An antibody Fv against a DUF7831 domain-containing protein

How does an antibody grip a surface where aromatic rings lie among charges of both signs? This site on a DUF7831 domain-containing protein is built largely from loops, and any polar group buried there needs a partner to replace the water it loses. Every structure and binding effect described here is computed rather than measured.

Target sequence: MNNRKKSKILIFNGFWTEKDVLNFPRGLFVYGDNDAQFGKGGQAIIRDLSNTIGLSTKKYPTHDKNSYYTDKEYEQNIVKINKGIQNIITKSKKYDYVVLPRDGFGTGLSKLPEKAPKTFKYLCEQIEILKQNL

Starting Fv: VH: EVQLVQSGAEVKKPGESLKISCKGSGYTLTSHAIGWVRQMPGKGLEWMGIINPNSGRTRYSPSFQGQVTISADKSITTAYLQWSSLKASDTAMYYCAREDESRGIYDDHWGQGTLVTVSS VL: DIVMTQTPLSSPVTLGQPASISCRSSQSLDDDDADKDFYWLQQRPGQPPRLLIYEGSKRFSGVPDRFSGSGAGTDFTLKISRVEAEDVGVYYCMQKYAITRTFGGGTKVEIK

Structure prediction before any mutation:
């Protein structure tokens, strides 16, 4: 139950392209990112466009075990998530909308439900709070 | 046509500084990452590191962390590899290579190489 | 770091005969539902390396179909079905499965 509809939040169905972002300059697109801020895999294909912001859910864009968040680092993970949410709030002040992917964050390349279930739960809670407050 | 053109061969003495360049053309430098690879005489290839020229972010191989600096100037479509104090063991051929970041990372174009010779 | 071990170190081949090059990684590079982070490069004498095979088995633009890549897990193979004079050079495997890329030690192909 969220206070919305004059809400700044829009939900994007499917996978976005750079064209989608370029055609909507008043929207801030939030993509799943990695701590190294490298690569354009998955949601991050839009990384180089100005009306975008990353929310880090993995360490590296690669596929080895060191690339993933795990709950062994839960306290560090939540600090990173909190910072990412705050950065989204701050940057969103320049835009009319904040555009979130329908599939959410952490479920694709980051594999958070499998590799860091506590971190994933926290992330989902913070995203719901973000939706309610924008 | 995509091209990576590297600066010319260098002959240096130990302790000297050096900055070599890799200039891209036929594409926007900020749209691709640039990696650097060392090949010591008669030896194989060693990945040194990579830069995203749009953000300036770098990543180094552990073997090269603190040994070299990778940088870029997107206004002139150029990436750089730099030493503050050369050693004789830095004698090698150095290549730059372009990586397509959008669908995975692979080195689809390479520079011609810059031979660096460090001797007294 | 992922160690990439190539065999043989040298492959002298009669012109027109096949060549086969093996690369073994120190850990599995498998991602069952994604493209492989495994590559083959060719370096002709006096030239920079060039991309030959990407994603384990896909030929890069302009690479003749006599080159084929295969393998999974820790074991990868490059085959040249009929070696030509222009195929002389050193072949390197490379992985991008981890953030630190690593190359195999190289395999020299030469005409005997």

Antibody residues are labelled heavy or light and numbered sequentially along each chain, not by an antibody scheme. At the start, heavy Ile50, Asn52, Arg57 and Arg59 of CDR-H2 gather around target Phe38, while heavy Glu101 meets target Gly39 and Lys40. The light chain covers target Tyr60 through Asp64. Each mutant is made from, and compared with, the best design so far, called the incumbent.

1. Light Asp37 to Asn is predicted to reduce binding sharply. In the incumbent, this CDR-L1 aspartate hydrogen-bonds to target His63. The similarly sized but neutral amide may be a poorer partner for the histidine, although the mutant cannot be placed reliably on the target, so its contacts are unknown. Aspartate stays.

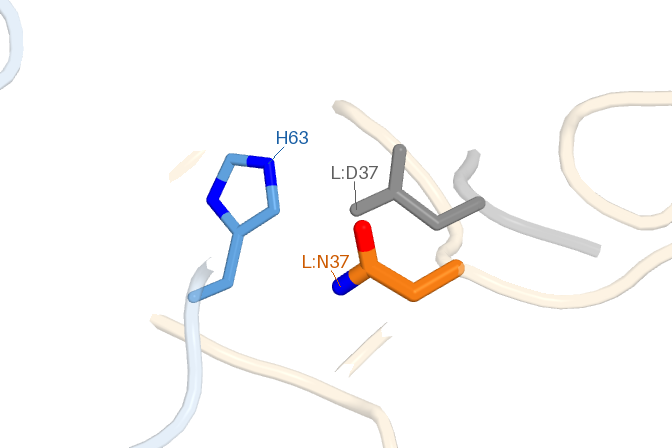
Light Asp37 to Asn, with the old side chain gray, the new one orange and target His63 blue. The close-ups each come from a single predicted structure, whose polar contacts are dashed; the text follows the consensus of the predictions, so the two can differ.

2. Relative to the incumbent, heavy Asn52 to Arg greatly strengthens the modelled association. Asparagine rests against target Phe38; arginine keeps that contact, lies against target Arg47 and forms a salt bridge with target Asp48. The ion pair and added packing seem to outweigh the repulsion between neighbouring arginines. This mutant becomes the incumbent.

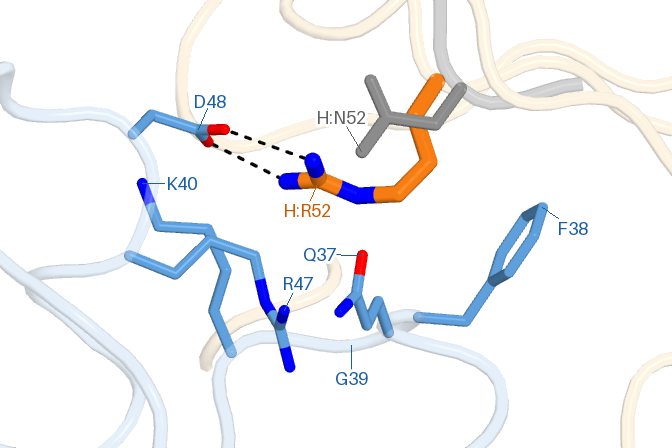
Heavy Asn52 to Arg, with target Phe38, Arg47 and Asp48.

3. The computed outcome for light Tyr97 to Asn is a wash. In the incumbent, this CDR-L3 tyrosine lies against target Asp64 and hydrogen-bonds to target Asn66. Asparagine keeps only the packing, suggesting that the hydrogen bond adds little. Tyrosine is retained.

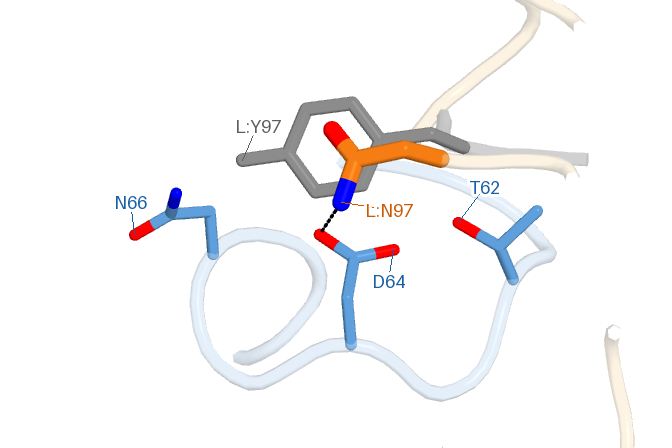
Light Tyr97 to Asn, near target Thr62, Asp64 and Asn66.

4. If heavy Leu29 changes to Phe, the incumbent is expected to be outperformed. Neither side chain at this CDR-H1 position makes a lasting target contact. Elsewhere, the heavy Ser31 backbone gains a hydrogen bond to target Lys40, and heavy Asn54 gains one to the target Asp48 backbone, while heavy Arg52 comes near the like charge of target Lys40. The benefit is presumably indirect, perhaps through how the loops settle. The change is carried forward.

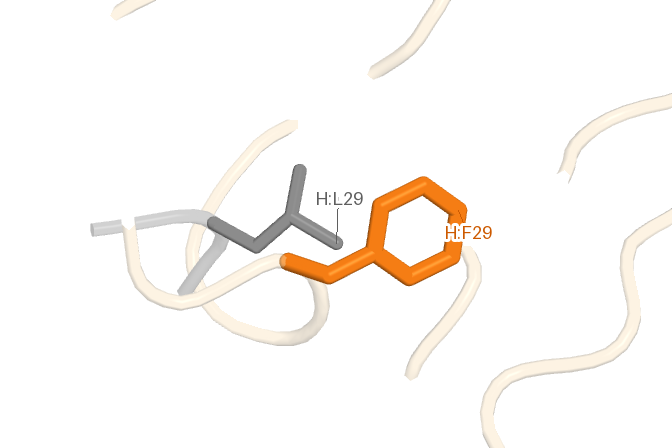
Heavy Leu29 to Phe, with no target residue close enough to draw.

5. For light Tyr97 to His, the prediction is no appreciable effect on binding. Histidine gives up the hydrogen bond to target Asn66 and only grazes target Thr62 and Asp64, while heavy Arg59 loses its packing against target Phe38. Tyrosine again appears dispensable, but the incumbent stands.

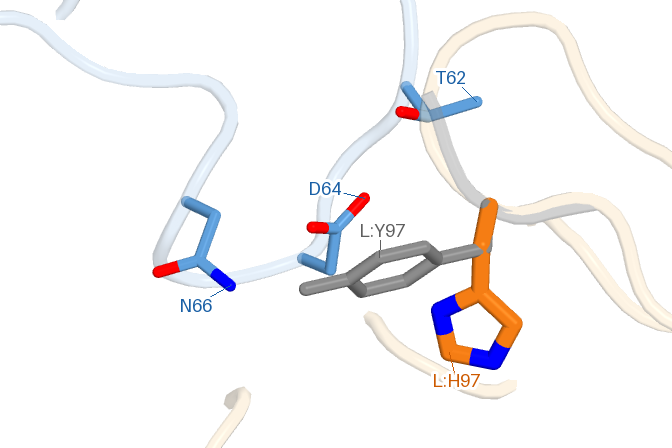
Light Tyr97 to His, beside target Thr62, Asp64 and Asn66.

6. Compared with the incumbent, light Ala98 to Ile weakens the predicted association. Both CDR-L3 residues touch target Tyr60 and hydrogen-bond through their backbone to target Thr62, and isoleucine adds a backbone bond to target Asp64. These contacts do not explain the loss, though a branched side chain might strain the loop. Alanine stays.

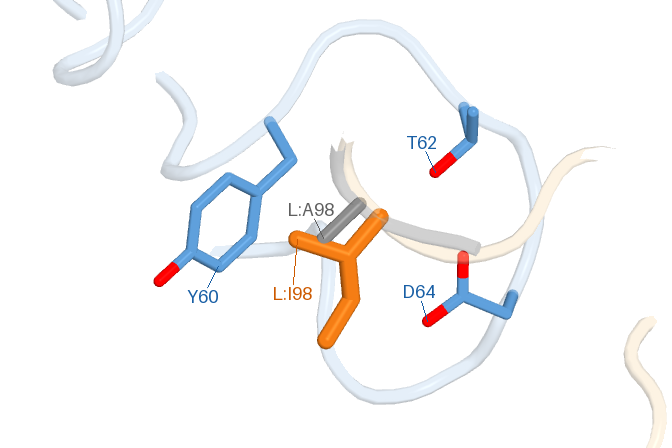
Light Ala98 to Ile, with target Tyr60, Thr62 and Asp64.

7. The modelled outcome for heavy Arg52 to Pro is a large loss. Proline sits against target Ala36 and Phe38, but the salt bridge to target Asp48 disappears, heavy Asn54 loses contacts with that same aspartate, and the antibody shifts on the target. Lost charge and a constrained backbone may both contribute. Arginine is kept.

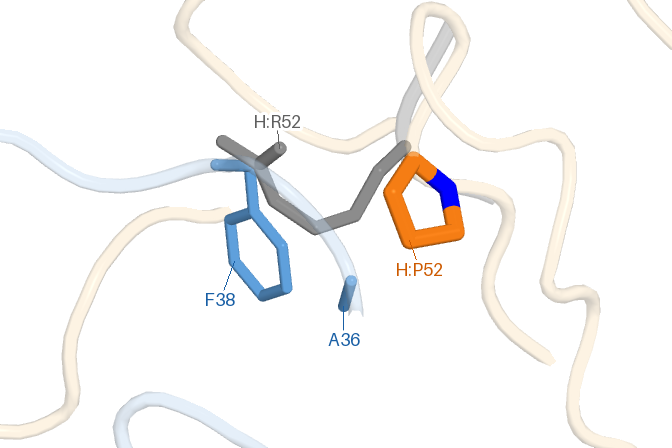
Heavy Arg52 to Pro near target Ala36 and Phe38, with the old binder laid onto the new pose.

8. If heavy Arg52 returns to Asn, the incumbent is expected to remain much the better binder. Asparagine hydrogen-bonds to target Asp48 but no longer packs against target Phe38, and heavy Asn54 loses a hydrogen bond to the aspartate. A neutral donor appears to be a poor substitute for the long, charged arginine.

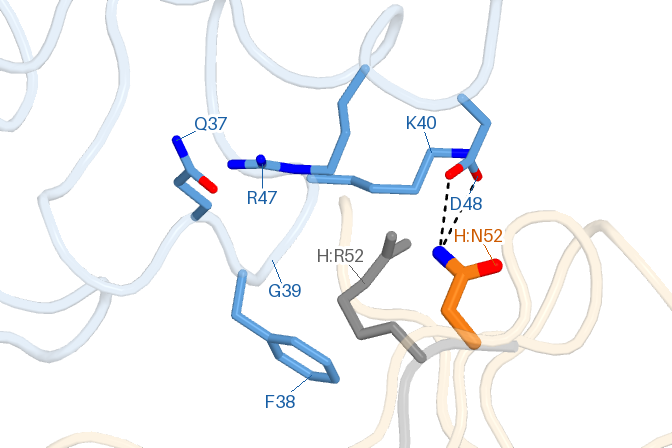
Heavy Arg52 to Asn, facing target Phe38, Arg47 and Asp48.

9. Heavy Arg52 to Ser is predicted to reduce binding severely. The short serine makes no salt bridge and scarcely reaches target Phe38. Hydrogen bonds from heavy Asn54 to target Asp48 and from heavy Glu101 to target Gly39 also go, suggesting that arginine helps hold the surrounding interface together. The incumbent stands.

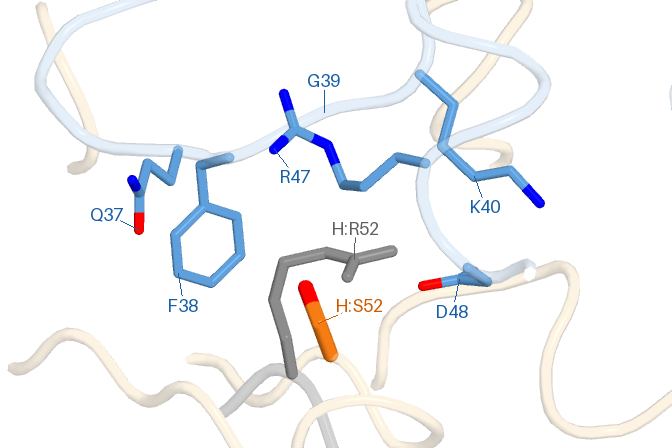
Heavy Arg52 to Ser, with target Phe38, Gly39 and Asp48.

10. Relative to the incumbent, light Ile99 to Thr leaves the computed association about the same. This CDR-L3 isoleucine touches target Ala36, Phe38, Tyr60 and Pro61, whereas the smaller threonine keeps only the tyrosine. Hydrogen bonds are gained and lost elsewhere, and the gains may offset the reduced packing. Isoleucine remains.

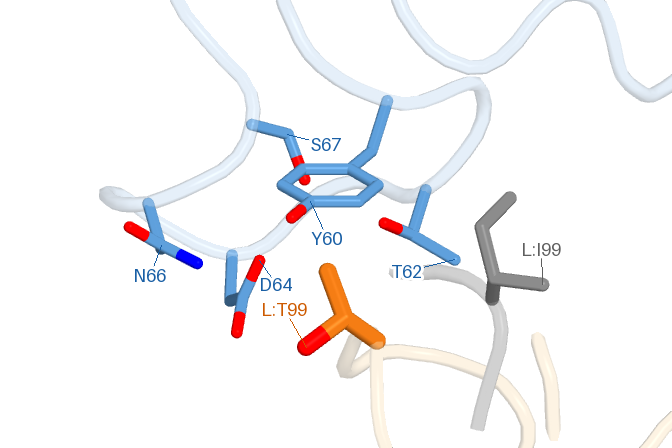
Light Ile99 to Thr near target Tyr60, Thr62 and Asn66, with the old binder laid onto the new pose.

11. The predicted result for light Asp31 to Tyr is a draw. The CDR-L1 aspartate only brushes target His63 and Lys115, while tyrosine settles against target His63 and Asp64. Light Asp32 gains a salt bridge to target Lys111, but light Asp33 and Lys36 lose their packing against target His63. One set of contacts seems to replace another, and the change is not kept.

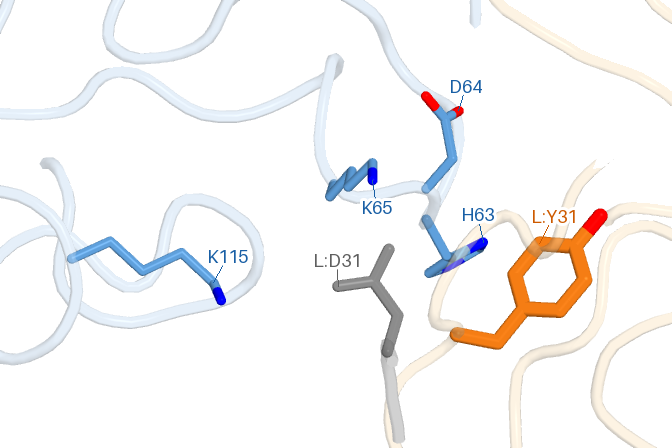
Light Asp31 to Tyr, with target His63, Asp64, Lys65 and Lys115.

12. If heavy Glu101 becomes Met, the incumbent is predicted to stay far ahead as a binder. This CDR-H3 glutamate lies along target Gly39 and Lys40 and accepts a hydrogen bond from the glycine backbone. Methionine retains only the packing against glycine. A backbone NH probably needs a good acceptor here, and new light-chain bonds to target His63 do not make up the difference.

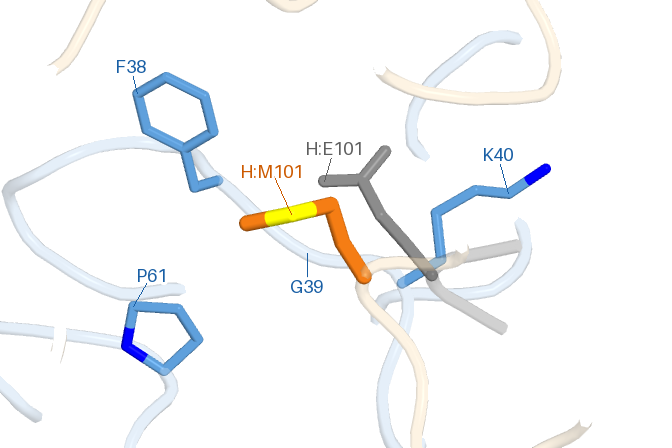
Heavy Glu101 to Met, beside target Phe38, Gly39 and Lys40.

13. For heavy Asn54 to Arg, the prediction is much weaker binding. Asparagine hydrogen-bonds to both the backbone and side chain of target Asp48. Arginine keeps the backbone bond and the packing, but loses the side-chain bond and forms no salt bridge. Geometry apparently matters more here than opposite charge, and asparagine stays.

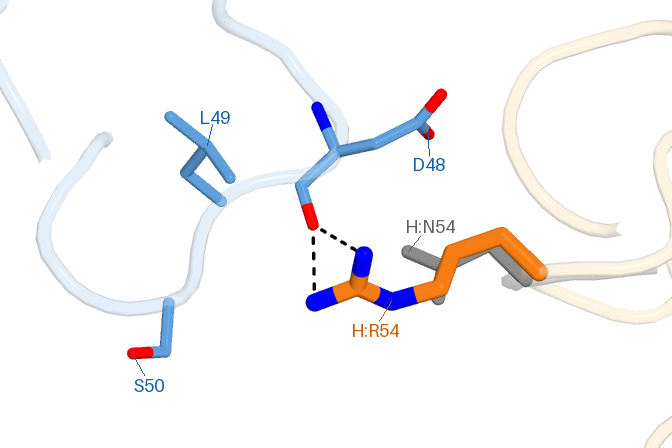
Heavy Asn54 to Arg, with target Asp48, Leu49 and Ser50.

14. Against the incumbent, light Lys36 to Leu hardly alters the modelled association. The CDR-L1 lysine leans on target His63, whereas leucine has no persistent target contact. That packing seems to be worth little. The incumbent is unchanged.

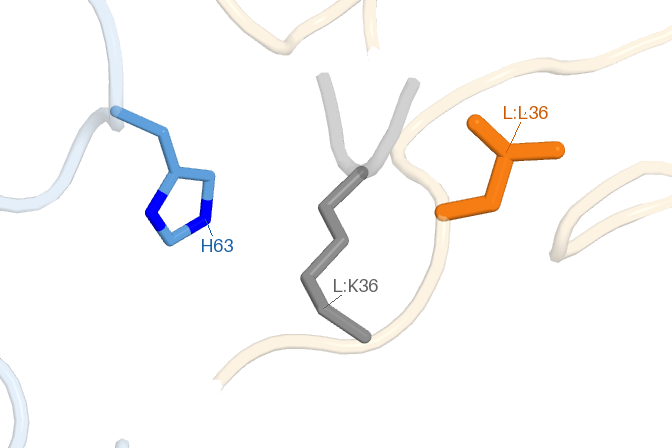
Light Lys36 to Leu, near target His63.

15. The computed binding outcome for light Lys96 to Asn is a gain. This CDR-L3 lysine packs against target Thr62, which asparagine merely skims, so the local contact does not explain the result. Elsewhere, light Tyr97 gains a backbone-to-backbone bond with target His63, and heavy Arg57 exchanges its bond to target Gln37 for bonds to the backbone of target Asp35 and Ala36. The interface may seat better overall, despite losing the contacts of heavy Ser31 with target Lys40 and heavy Ser102 with target Ile45. This mutant becomes the incumbent.

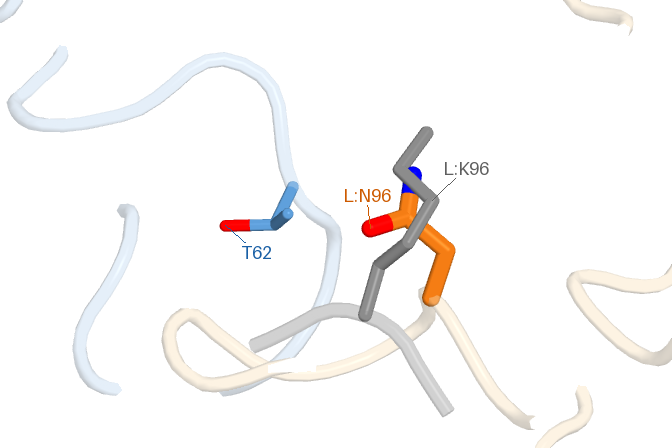
Light Lys96 to Asn, beside target Thr62.

16. If heavy Arg52 changes to Val, the incumbent is expected to remain by far the stronger binder. Valine still touches target Phe38, but loses the packing against target Arg47 and the salt bridge to target Asp48. Heavy Arg57 also loses its bonds to the target backbone. As with proline, contact with the aromatic ring seems insufficient.

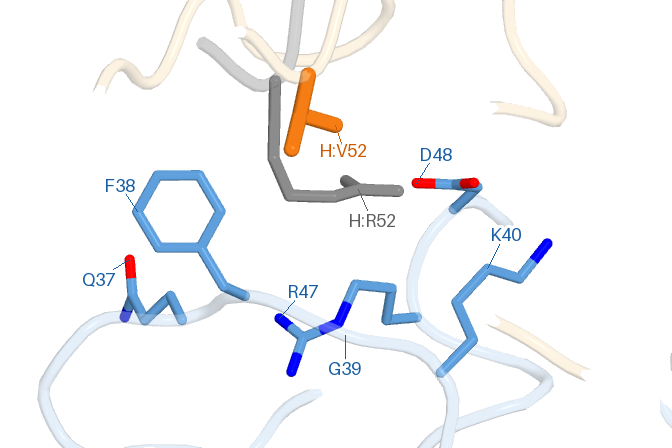
Heavy Arg52 to Val, with target Phe38, Arg47 and Asp48.

17. Heavy Ser102 to Trp is predicted to reduce binding. The CDR-H3 serine makes only glancing contact with target Lys40 and Ile45. Tryptophan packs against that isoleucine, and light Asp31 gains a salt bridge to target Lys111. These added contacts leave the loss unexplained, though the bulky ring may be hard to accommodate. Serine stays.

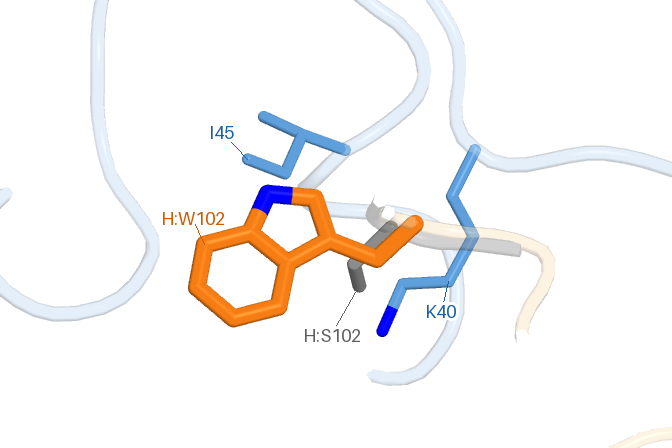
Heavy Ser102 to Trp, near target Lys40 and Ile45.

The best design of the series is mutant 15, which combines heavy Asn52 to Arg, heavy Leu29 to Phe and light Lys96 to Asn. It is predicted to bind far better than the start, and its interface is modelled with confidence.

Final Fv: VH: EVQLVQSGAEVKKPGESLKISCKGSGYTFTSHAIGWVRQMPGKGLEWMGIIRPNSGRTRYSPSFQGQVTISADKSITTAYLQWSSLKASDTAMYYCAREDESRGIYDDHWGQGTLVTVSS VL: DIVMTQTPLSSPVTLGQPASISCRSSQSLDDDDADKDFYWLQQRPGQPPRLLIYEGSKRFSGVPDRFSGSGAGTDFTLKISRVEAEDVGVYYCMQNYAITRTFGGGTKVEIK

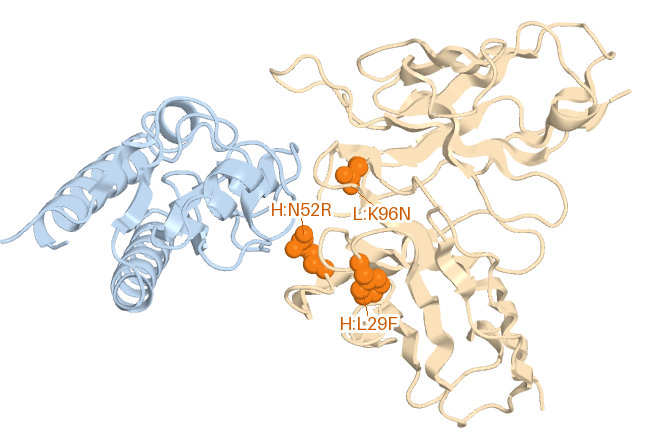
The whole final complex, with the target pale blue, the binder pale orange and the side chains that differ from the start as orange spheres.

What does this target want from a binder? The predictions favor a CDR-H2 that surrounds target Phe38, here with heavy Ile50, Arg52, Arg57 and Arg59, while also engaging target Asp48. Heavy position 52 does best with a long, positive arginine that reaches both, and heavy position 54 with a compact amide that hydrogen-bonds to the aspartate. They also favor carboxylates at heavy position 101, facing the target Gly39 backbone, and light position 37, facing target His63. Heavy Phe29 and light Asn96 appear to help indirectly.

Light positions 31, 36, 97 and 99 tolerate the replacements tried, without predicted benefit. The predictions argue against shorter, neutral residues at heavy position 52, arginine at heavy position 54, removing either key carboxylate, and adding bulk at light Ala98 or heavy Ser102, even where that bulk brings extra contacts.